User: What is the target, and where on it does the binder sit?

Model: The target is bacterial protein L17, part of the 50S ribosomal subunit. The site spans helices and loops, mixing hydrophobic side chains with charged ones. Every structure and effect described here is computed from a prediction of the complex, not measured.

User: The target sequence is: MRHRKKRHLRGGRDRRRHELRALVTALVLYEKIETTAARARLARAKAERLITRAKKLDLAARRAILRDLPRQATRKIFEVLAPRYQTRPGGYVRIAHAGHFKDGTKKVLLELIQ

The starting binder, a nanobody of 123 residues, is: QVQLQESGGGLVQAGGSLRLSCTASGRTFNKYVMGWFRQAPGKEREFVATVLPVFGTTDYADSVKGRFTISRDNAKNTVYLQMNSLKPEDTAVYYCAAVLVYKANPRYNFDYWGQGTQVTVSS

Computed backbone of the complex, before any changes:
Amino acid sequence: MRHRKKRHLRGGRDRRRHELRALVTALVLYEKIETTAARARLARAKAERLITRAKKLDLAARRAILRDLPRQATRKIFEVLAPRYQTRPGGYVRIAHAGHFKDGTKKVLLELIQ
Amino acid sequence: QVQLQESGGGLVQAGGSLRLSCTASGRTFNKYVMGWFRQAPGKEREFVATVLPVFGTTDYADSVKGRFTISRDNAKNTVYLQMNSLKPEDTAVYYCAAVLVYKANPRYNFDYWGQGTQVTVSS
């Protein structure tokens, strides 16, 4: 049935969205995490968009970011990160080479700038 | 850029309660950390409580935790201090304060201050 084919195809996008949400959440809460280069680029792009949006400090931004992130991470974005970066035009996240994971995959450090 | 006016001070017996209000005029109340400070005669002004915008996270001096509650109503541009279980040691002039959230060091770097309201707690 067409409905089942749609769900099968959407399942992959929903899983990837969940994984990206978890990675951005960890970056916000811990500010320094290790991941693969591909995941780091996606998480940086998302985190920077969310932080820039939060710098408006309004209810519309709060609602929008709560759709993407859990409450604890969203609160930190508004109460810690948005104030920290108010005068910075962008570039809140950096990526650096960090060797390899045990399976040989390239490891990068994903980090909020202080 | 914001003007602050406190109200609700007065004389109250020990163990009693009092609610202070502070109305802010000006734009962008939602961008301010709001706070309460107090100063007793012959003492330095001391931190009492703060409340952040957007998520409303609060902080309190240890001497008032569990007895005082700070809150804000963004629709009315007003911050409140509910003071319960009052002690003679709480006697002071209470000041409302505000600072832009990105400039906040809430314990000692507030930019805007009200004129103060007297609270006197009798034995």
């Amino acid at each position: 049935m067409r409905h089942r084919k749609k769900r099968h195809l959407r399942g992959g996008r929903d899983r990837r969205r969940h994984e990206l949400r978890a990675l951005v959440t960890a970056l916000v809460l811990y500010e320094k995490i290790e991941t693969t280069a591909a995941r780091a680029r996606l998480a940086r792009a998302k985190a920077e968009r969310l932080i820039t949006r939060a710098k408006k400090l309004d209810l519309a931004a709060r609602r929008a970011i709560l759709r993407d992130l859990p409450r604890q991470a969203t609160r930190k974005i508004f109460e810690v990160l948005a104030p920290r970066y108010q005068t910075r035009p962008g570039g809140y996240v950096r990526i650096a080479h960090a060797g390899h994971f045990k399976d040989g995959t390239k490891k990068v450090l994903l980090e909020l700038i202080q | 850029q914001v003007q602050l006016q406190e109200s609700g001070g007065g004389l109250v017996q020990a163990g009693g309660s009092l609610r202070l209000s502070c109305t802010a005029s000006g734009r962008t109340f939602n961008k301010y950390v709001m706070g309460w400070f107090r100063q007793a005669p012959g003492k330095e002004r001391e931190f009492v409580a703060t409340v952040l915008p957007v998520f409303g996270t609060t902080d309190y001096a240890d001497s008032v935790k569990g007895r005082f509650t700070i809150s804000r109503d963004n629709a009315k541009n007003t911050v409140y201090l509910q003071m319960n279980s009052l002690k003679p040691e709480d006697t002071a002039v209470y000041y409302c304060a505000a600072v832009l959230v990105y400039k906040a060091n809430p314990r000692y770097n507030f930019d805007y201050w009200g004129q103060g309201t007297q609270v006197t707690v009798s034995s």

Numbering runs sequentially along each chain, with no antibody scheme. How are the trials compared?

Model: Each is made from the template, the best design so far, and judged against it.

User: The first trial is Val54Ala, in the binder's CDR2. What happens?

Model: It ranks far worse. Val54 rests against the target's Leu57, Arg62 and Phe78, and its backbone hydrogen-bonds to Arg62. With alanine, no reliable placement of the binder emerges. The backbone groups are still there, so the likely loss is the hydrophobic filling from valine's two methyl groups.

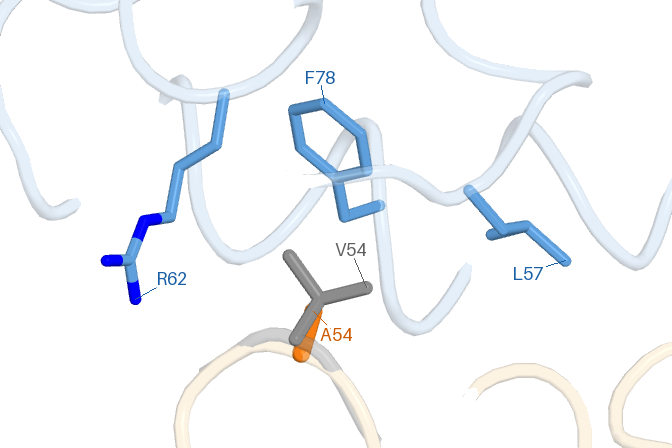
Val54Ala beside the target's Leu57, Arg62 and Phe78, with the old side chain in gray, the new one in orange and target residues in blue. The close-ups each come from a single predicted structure, whose polar contacts are dashed; the text counts only contacts that most of the models share.

User: What about Pro53Arg/Gly56Ala, in the same loop?

Model: This pair is predicted to be very harmful. Both original residues only graze the target's Glu79, and the variant's position is uncertain, so the contacts explain little. The loop's shape may be disturbed, but neither mutation can be singled out.

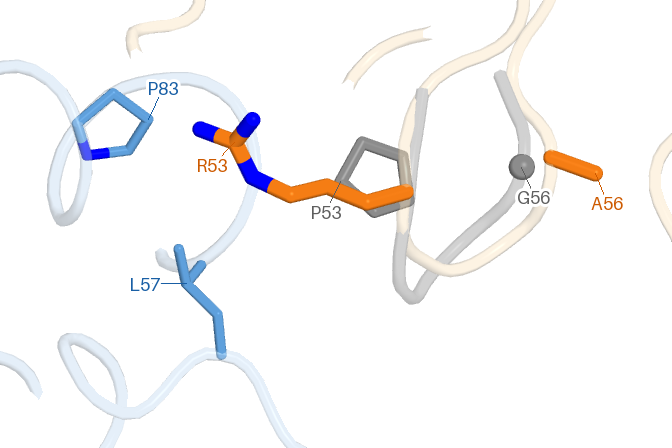
Pro53Arg/Gly56Ala, with the target's Leu57 and Pro83.

User: How does Lys31Ile/Val101Ala fare?

Model: It is expected to reduce affinity sharply. In the template, Lys31 of CDR1 lies against the target's Leu57, and Val101 of CDR3 against its Pro83. The variant has no dependable binding mode. Swapping a flexible chain for a branched one could spoil the first contact, and shortening valine could spoil the second.

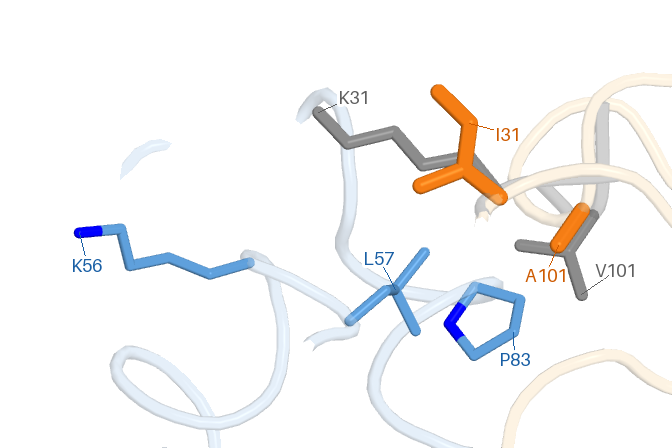
Lys31Ile/Val101Ala, with the target's Lys56, Leu57 and Pro83.

User: And Tyr102Glu, in CDR3?

Model: That variant is predicted to bind far more weakly. Tyr102 lies on the target's Pro83 and Gln86, whereas with glutamate the complex cannot be placed with confidence. Aromatic faces sit well on proline rings, and a smaller, charged side chain is probably a poor substitute.

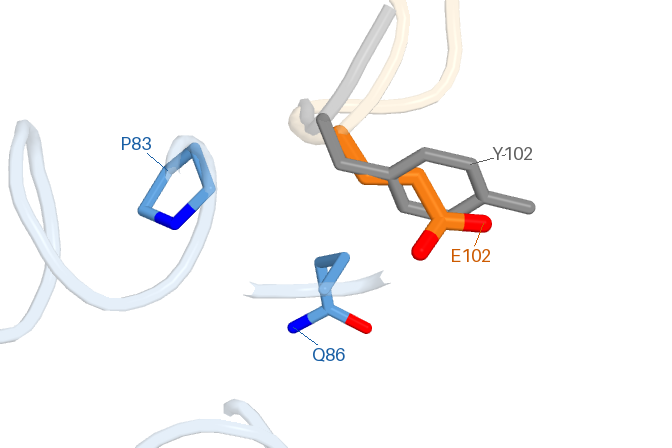
Tyr102Glu near the target's Pro83 and Gln86.

User: What does Asn30Arg/Phe55Tyr do?

Model: It ranks much worse. Asn30 of CDR1 hydrogen-bonds to the backbone of the target's Leu57. Phe55 of CDR2 nestles among the target's Arg62, Leu66, Arg71, Thr74, Arg75, Phe78 and Glu79. No trustworthy arrangement survives the mutations. Tyrosine's hydroxyl may not fit that pocket, or arginine may be unwelcome near the target's basic residues; the trial cannot separate the two.

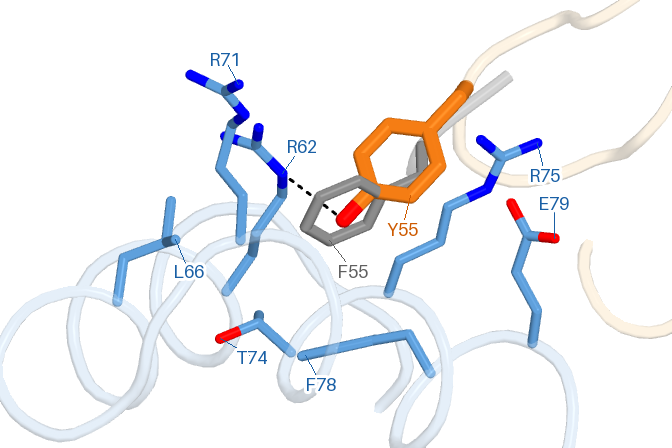
Phe55Tyr, from this pair, among target residues including Arg62, Leu66, Arg75 and Phe78.

User: What is the result of Tyr102Trp?

Model: It ranks better and becomes the template. Tryptophan touches the same target residues as tyrosine, Pro83 and Gln86. With the partners unchanged, a plausible reason is that the broader ring system covers them more fully. That also fits the result with glutamate, which has no ring.

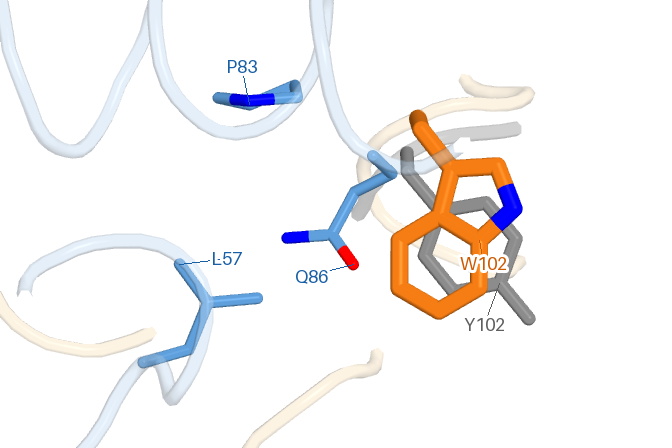
Tyr102Trp with the target's Leu57, Pro83 and Gln86.

User: With Trp102 in place, how does Phe55Met do?

Model: The mutation is predicted to be strongly harmful. Phe55 here contacts the target's Arg62, Arg71, Thr74, Arg75, Phe78 and Glu79, and with methionine the binder finds no settled position. Methionine is hydrophobic but slimmer and more flexible, so in this template it may anchor the loop less well.

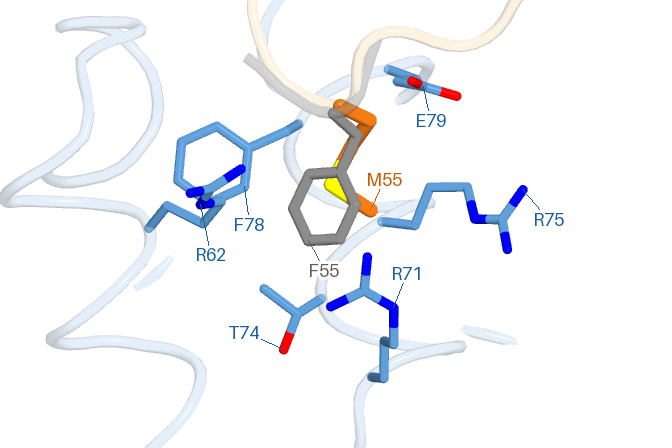
Phe55Met among target residues including Arg62, Arg75, Phe78 and Glu79.

User: And Phe55Leu?

Model: A large drop in affinity is expected. The ring's contacts give way to a complex too uncertain to interpret. Leucine is shorter and forked, which suggests that the pocket beside the target's Phe78 needs a matching shape as well as hydrophobic character.

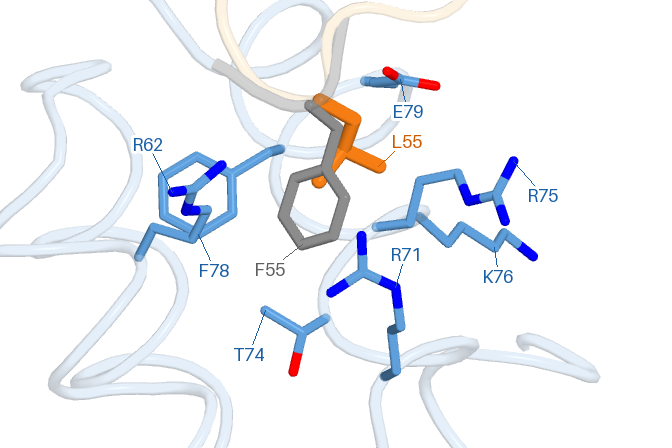
Phe55Leu among target residues including Arg62, Thr74, Arg75 and Phe78.

User: What happens with Leu52Arg/Phe55Met, both in CDR2?

Model: This design is predicted to bind more tightly, and both mutations enter the template. Leu52 simply leans on the target's Glu79. Arg52 keeps that contact and adds a salt bridge to the carboxylate and a hydrogen bond to the backbone of Glu79. Met55 meets the same target residues as the phenylalanine, while the binder's Thr57 loses its backbone hydrogen bond to Glu79.

Since Phe55Met alone ranks far worse on the same template, Arg52 makes the difference, perhaps by gripping Glu79 and steadying the loop. Whether methionine helps once arginine is present remains unknown.

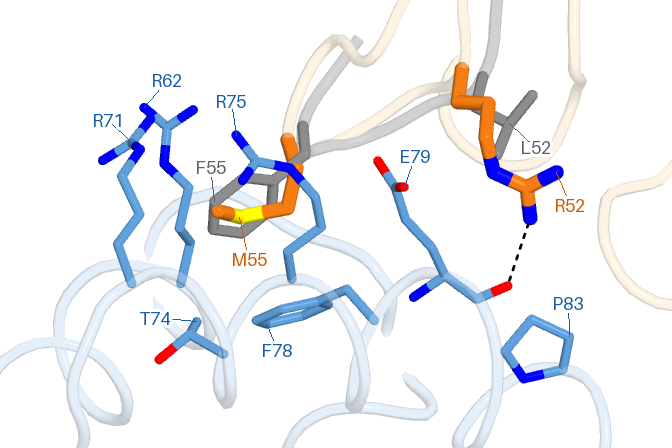
Leu52Arg/Phe55Met with target residues including Arg62, Arg75, Phe78 and Glu79.

User: How about Arg52Ser/Thr57His?

Model: It ranks far below the template. There, Arg52 pairs with the target's Glu79, and the binder's Thr57 hydrogen-bonds to both Arg75 and Glu79 of the target. The variant has no convincing docked position. Serine lacks arginine's reach and charge, and histidine is bulkier than threonine, so either could disrupt this polar network.

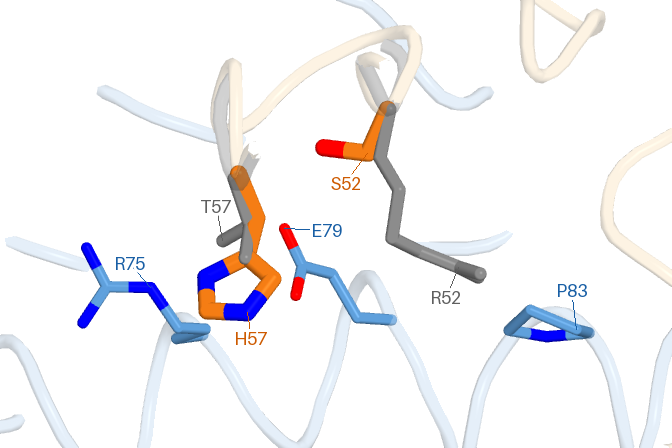
Arg52Ser/Thr57His with the target's Arg75, Glu79 and Pro83.

User: What does Thr57Val do?

Model: Much weaker binding is predicted. Valine still touches the target's Glu79, but threonine's hydrogen bonds to Arg75 and Glu79 are gone. The two side chains have nearly the same shape, with a methyl replacing the hydroxyl, so this comparison points to the hydroxyl as the important part.

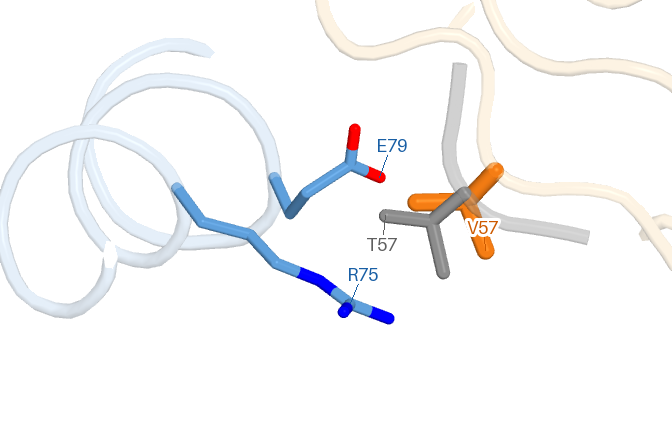
Thr57Val beside the target's Arg75 and Glu79.

User: And Met55Lys?

Model: The prediction marks it as very harmful. Met55 lies between the target's Phe78, Thr74, Glu79 and the arginines at 62, 71 and 75. With lysine, the binder's location is unresolved. Lysine is also long and unbranched, but its positive tip is probably costly to bury among arginines.

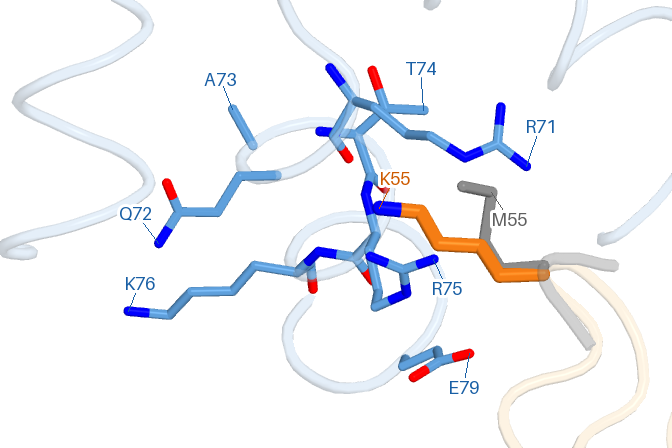
Met55Lys with target residues including Arg71, Thr74, Arg75 and Glu79.

User: What comes of Asn30Leu, in CDR1?

Model: It is predicted to be harmless, ranking about level with the template, which keeps Asn30. The hydrogen bond to the backbone of the target's Leu57 is replaced by a hydrophobic contact with its Leu59. The binder's Thr57 also regains its backbone hydrogen bond to Glu79. The gains and the loss appear to balance.

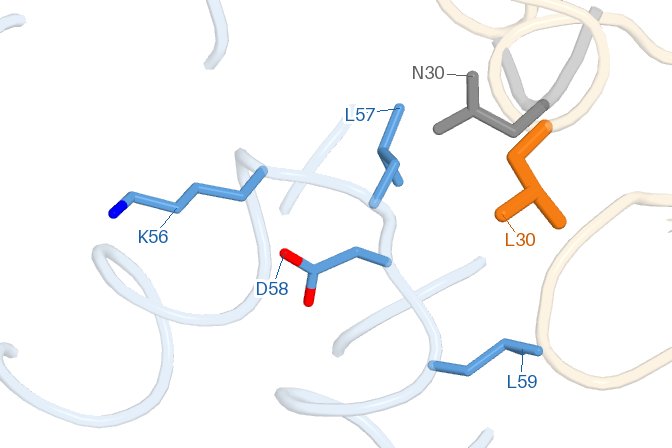
Asn30Leu near the target's Lys56, Leu57, Asp58 and Leu59.

User: How does Met55Ile compare?

Model: It ranks far worse. Methionine extends into the pocket by the target's Phe78, while isoleucine yields no reliable model of the interface. Isoleucine branches next to the backbone and has less reach, so it may crowd the entrance without filling the space beyond.

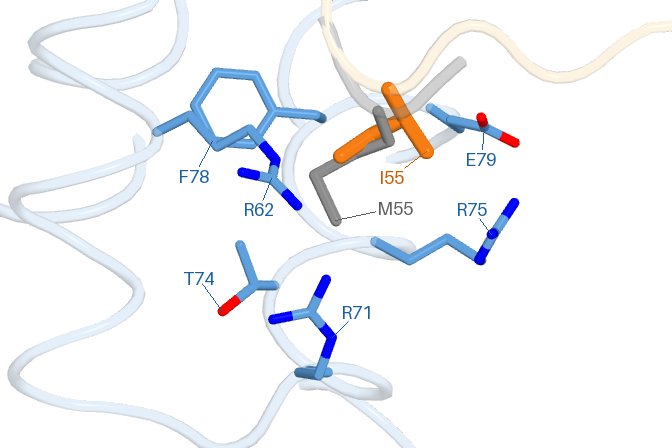
Met55Ile among target residues including Arg62, Arg71, Arg75 and Phe78.

User: What about Val54Asn?

Model: That mutation is expected to reduce affinity greatly. Valine's fit against the target's Leu57, Arg62 and Phe78 is replaced by an uncertain complex. Asparagine is similar in size but polar. Together with the alanine result, this suggests that the position needs both enough bulk and a nonpolar surface.

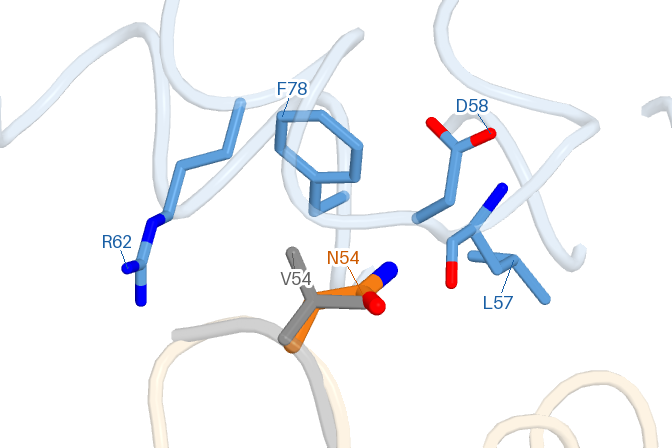
Val54Asn with the target's Leu57, Asp58, Arg62 and Phe78.

User: And Lys31Met/Arg52Asn?

Model: The pair is predicted to bind much more weakly. Lys31 only brushes the target's Leu57 in this template, while Arg52 makes its salt bridge and hydrogen bond with Glu79. The variant has no well-defined placement. Losing arginine is the more obvious suspect, given its contacts, but the two mutations are not tested apart.

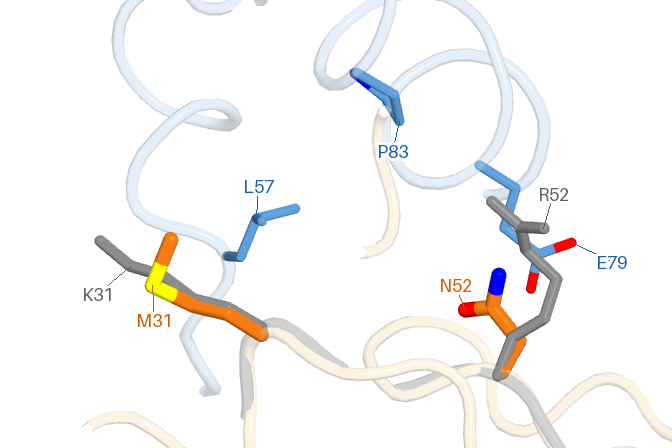
Lys31Met/Arg52Asn with the target's Leu57, Glu79 and Pro83.

User: What does Pro53Leu do, in CDR2?

Model: It is expected to enhance affinity, and it joins the template. Proline only skims the target's Glu79, and leucine has no consistent contact with the target, so the effect seems indirect. The backbone of Met55 gains a hydrogen bond to the target's Arg71, and the binder's framework residue Asn74 now touches the target's Leu59.

There are apparent costs too. Arg52 loses its salt bridge and hydrogen bond with Glu79, and the binder's Arg72 comes near the like charge of the target's Arg62. Removing proline's constraint may let the loop settle differently, though the contacts do not fully explain the gain. It also suggests that losing proline is not in itself the trouble with Pro53Arg/Gly56Ala.

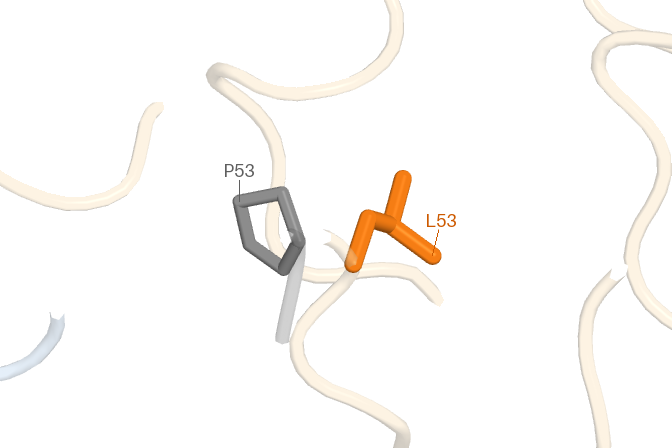
Pro53Leu, with no target residue close enough to be drawn.

User: How does Thr57Ile fare?

Model: It ranks much worse. The binder's Thr57 hydrogen-bonds to the target's Arg75 and Glu79 and rests against the latter. With isoleucine, no credible binding mode remains. Like valine, it has no hydroxyl to offer these charged partners, which is the likely cause.

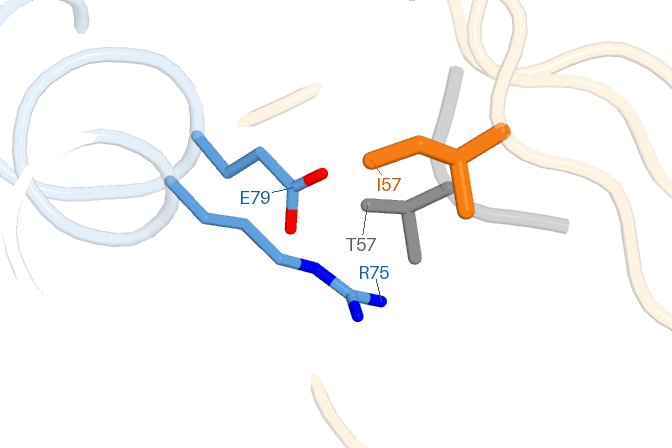
Thr57Ile beside the target's Arg75 and Glu79.

User: Which design is best overall?

Model: The one carrying Leu52Arg/Pro53Leu/Phe55Met/Tyr102Trp. It ranks far better than the start, though its predicted interface is only moderately confident and real binding is unknown.

Its sequence is: QVQLQESGGGLVQAGGSLRLSCTASGRTFNKYVMGWFRQAPGKEREFVATVRLVMGTTDYADSVKGRFTISRDNAKNTVYLQMNSLKPEDTAVYYCAAVLVWKANPRYNFDYWGQGTQVTVSS

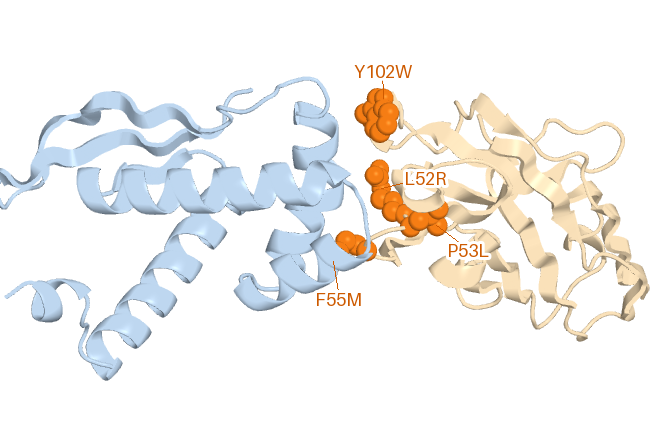
The whole final complex, with the target in pale blue, the binder in pale orange and side chains that differ from the start as orange spheres.

User: So what does this target want from a binder?

Model: The predictions favor an interface centered on CDR2. Binder position 54 suits a compact hydrophobic side chain, valine, against the target's Leu57, Arg62 and Phe78. Position 55 fills the neighboring pocket with phenylalanine, or with methionine when Arg52 accompanies it. Arginine at 52 is favored beside the target's Glu79, although its salt bridge is absent from the best design. Position 57 calls for threonine's hydroxyl, to hydrogen-bond with the target's Arg75 and Glu79, and leucine is preferred to proline at 53, probably for the loop's shape.

In CDR3, the predictions favor a broad aromatic ring at 102. In the best design, Trp102 covers the target's Leu57, Pro83 and Gln86, with Val101 also on Pro83. Position 30 of CDR1 accepts either asparagine or leucine.

They argue against shrinking position 54 or making it polar, placing branched aliphatic residues or lysine at 55, removing the hydroxyl at 57, and putting glutamate at 102.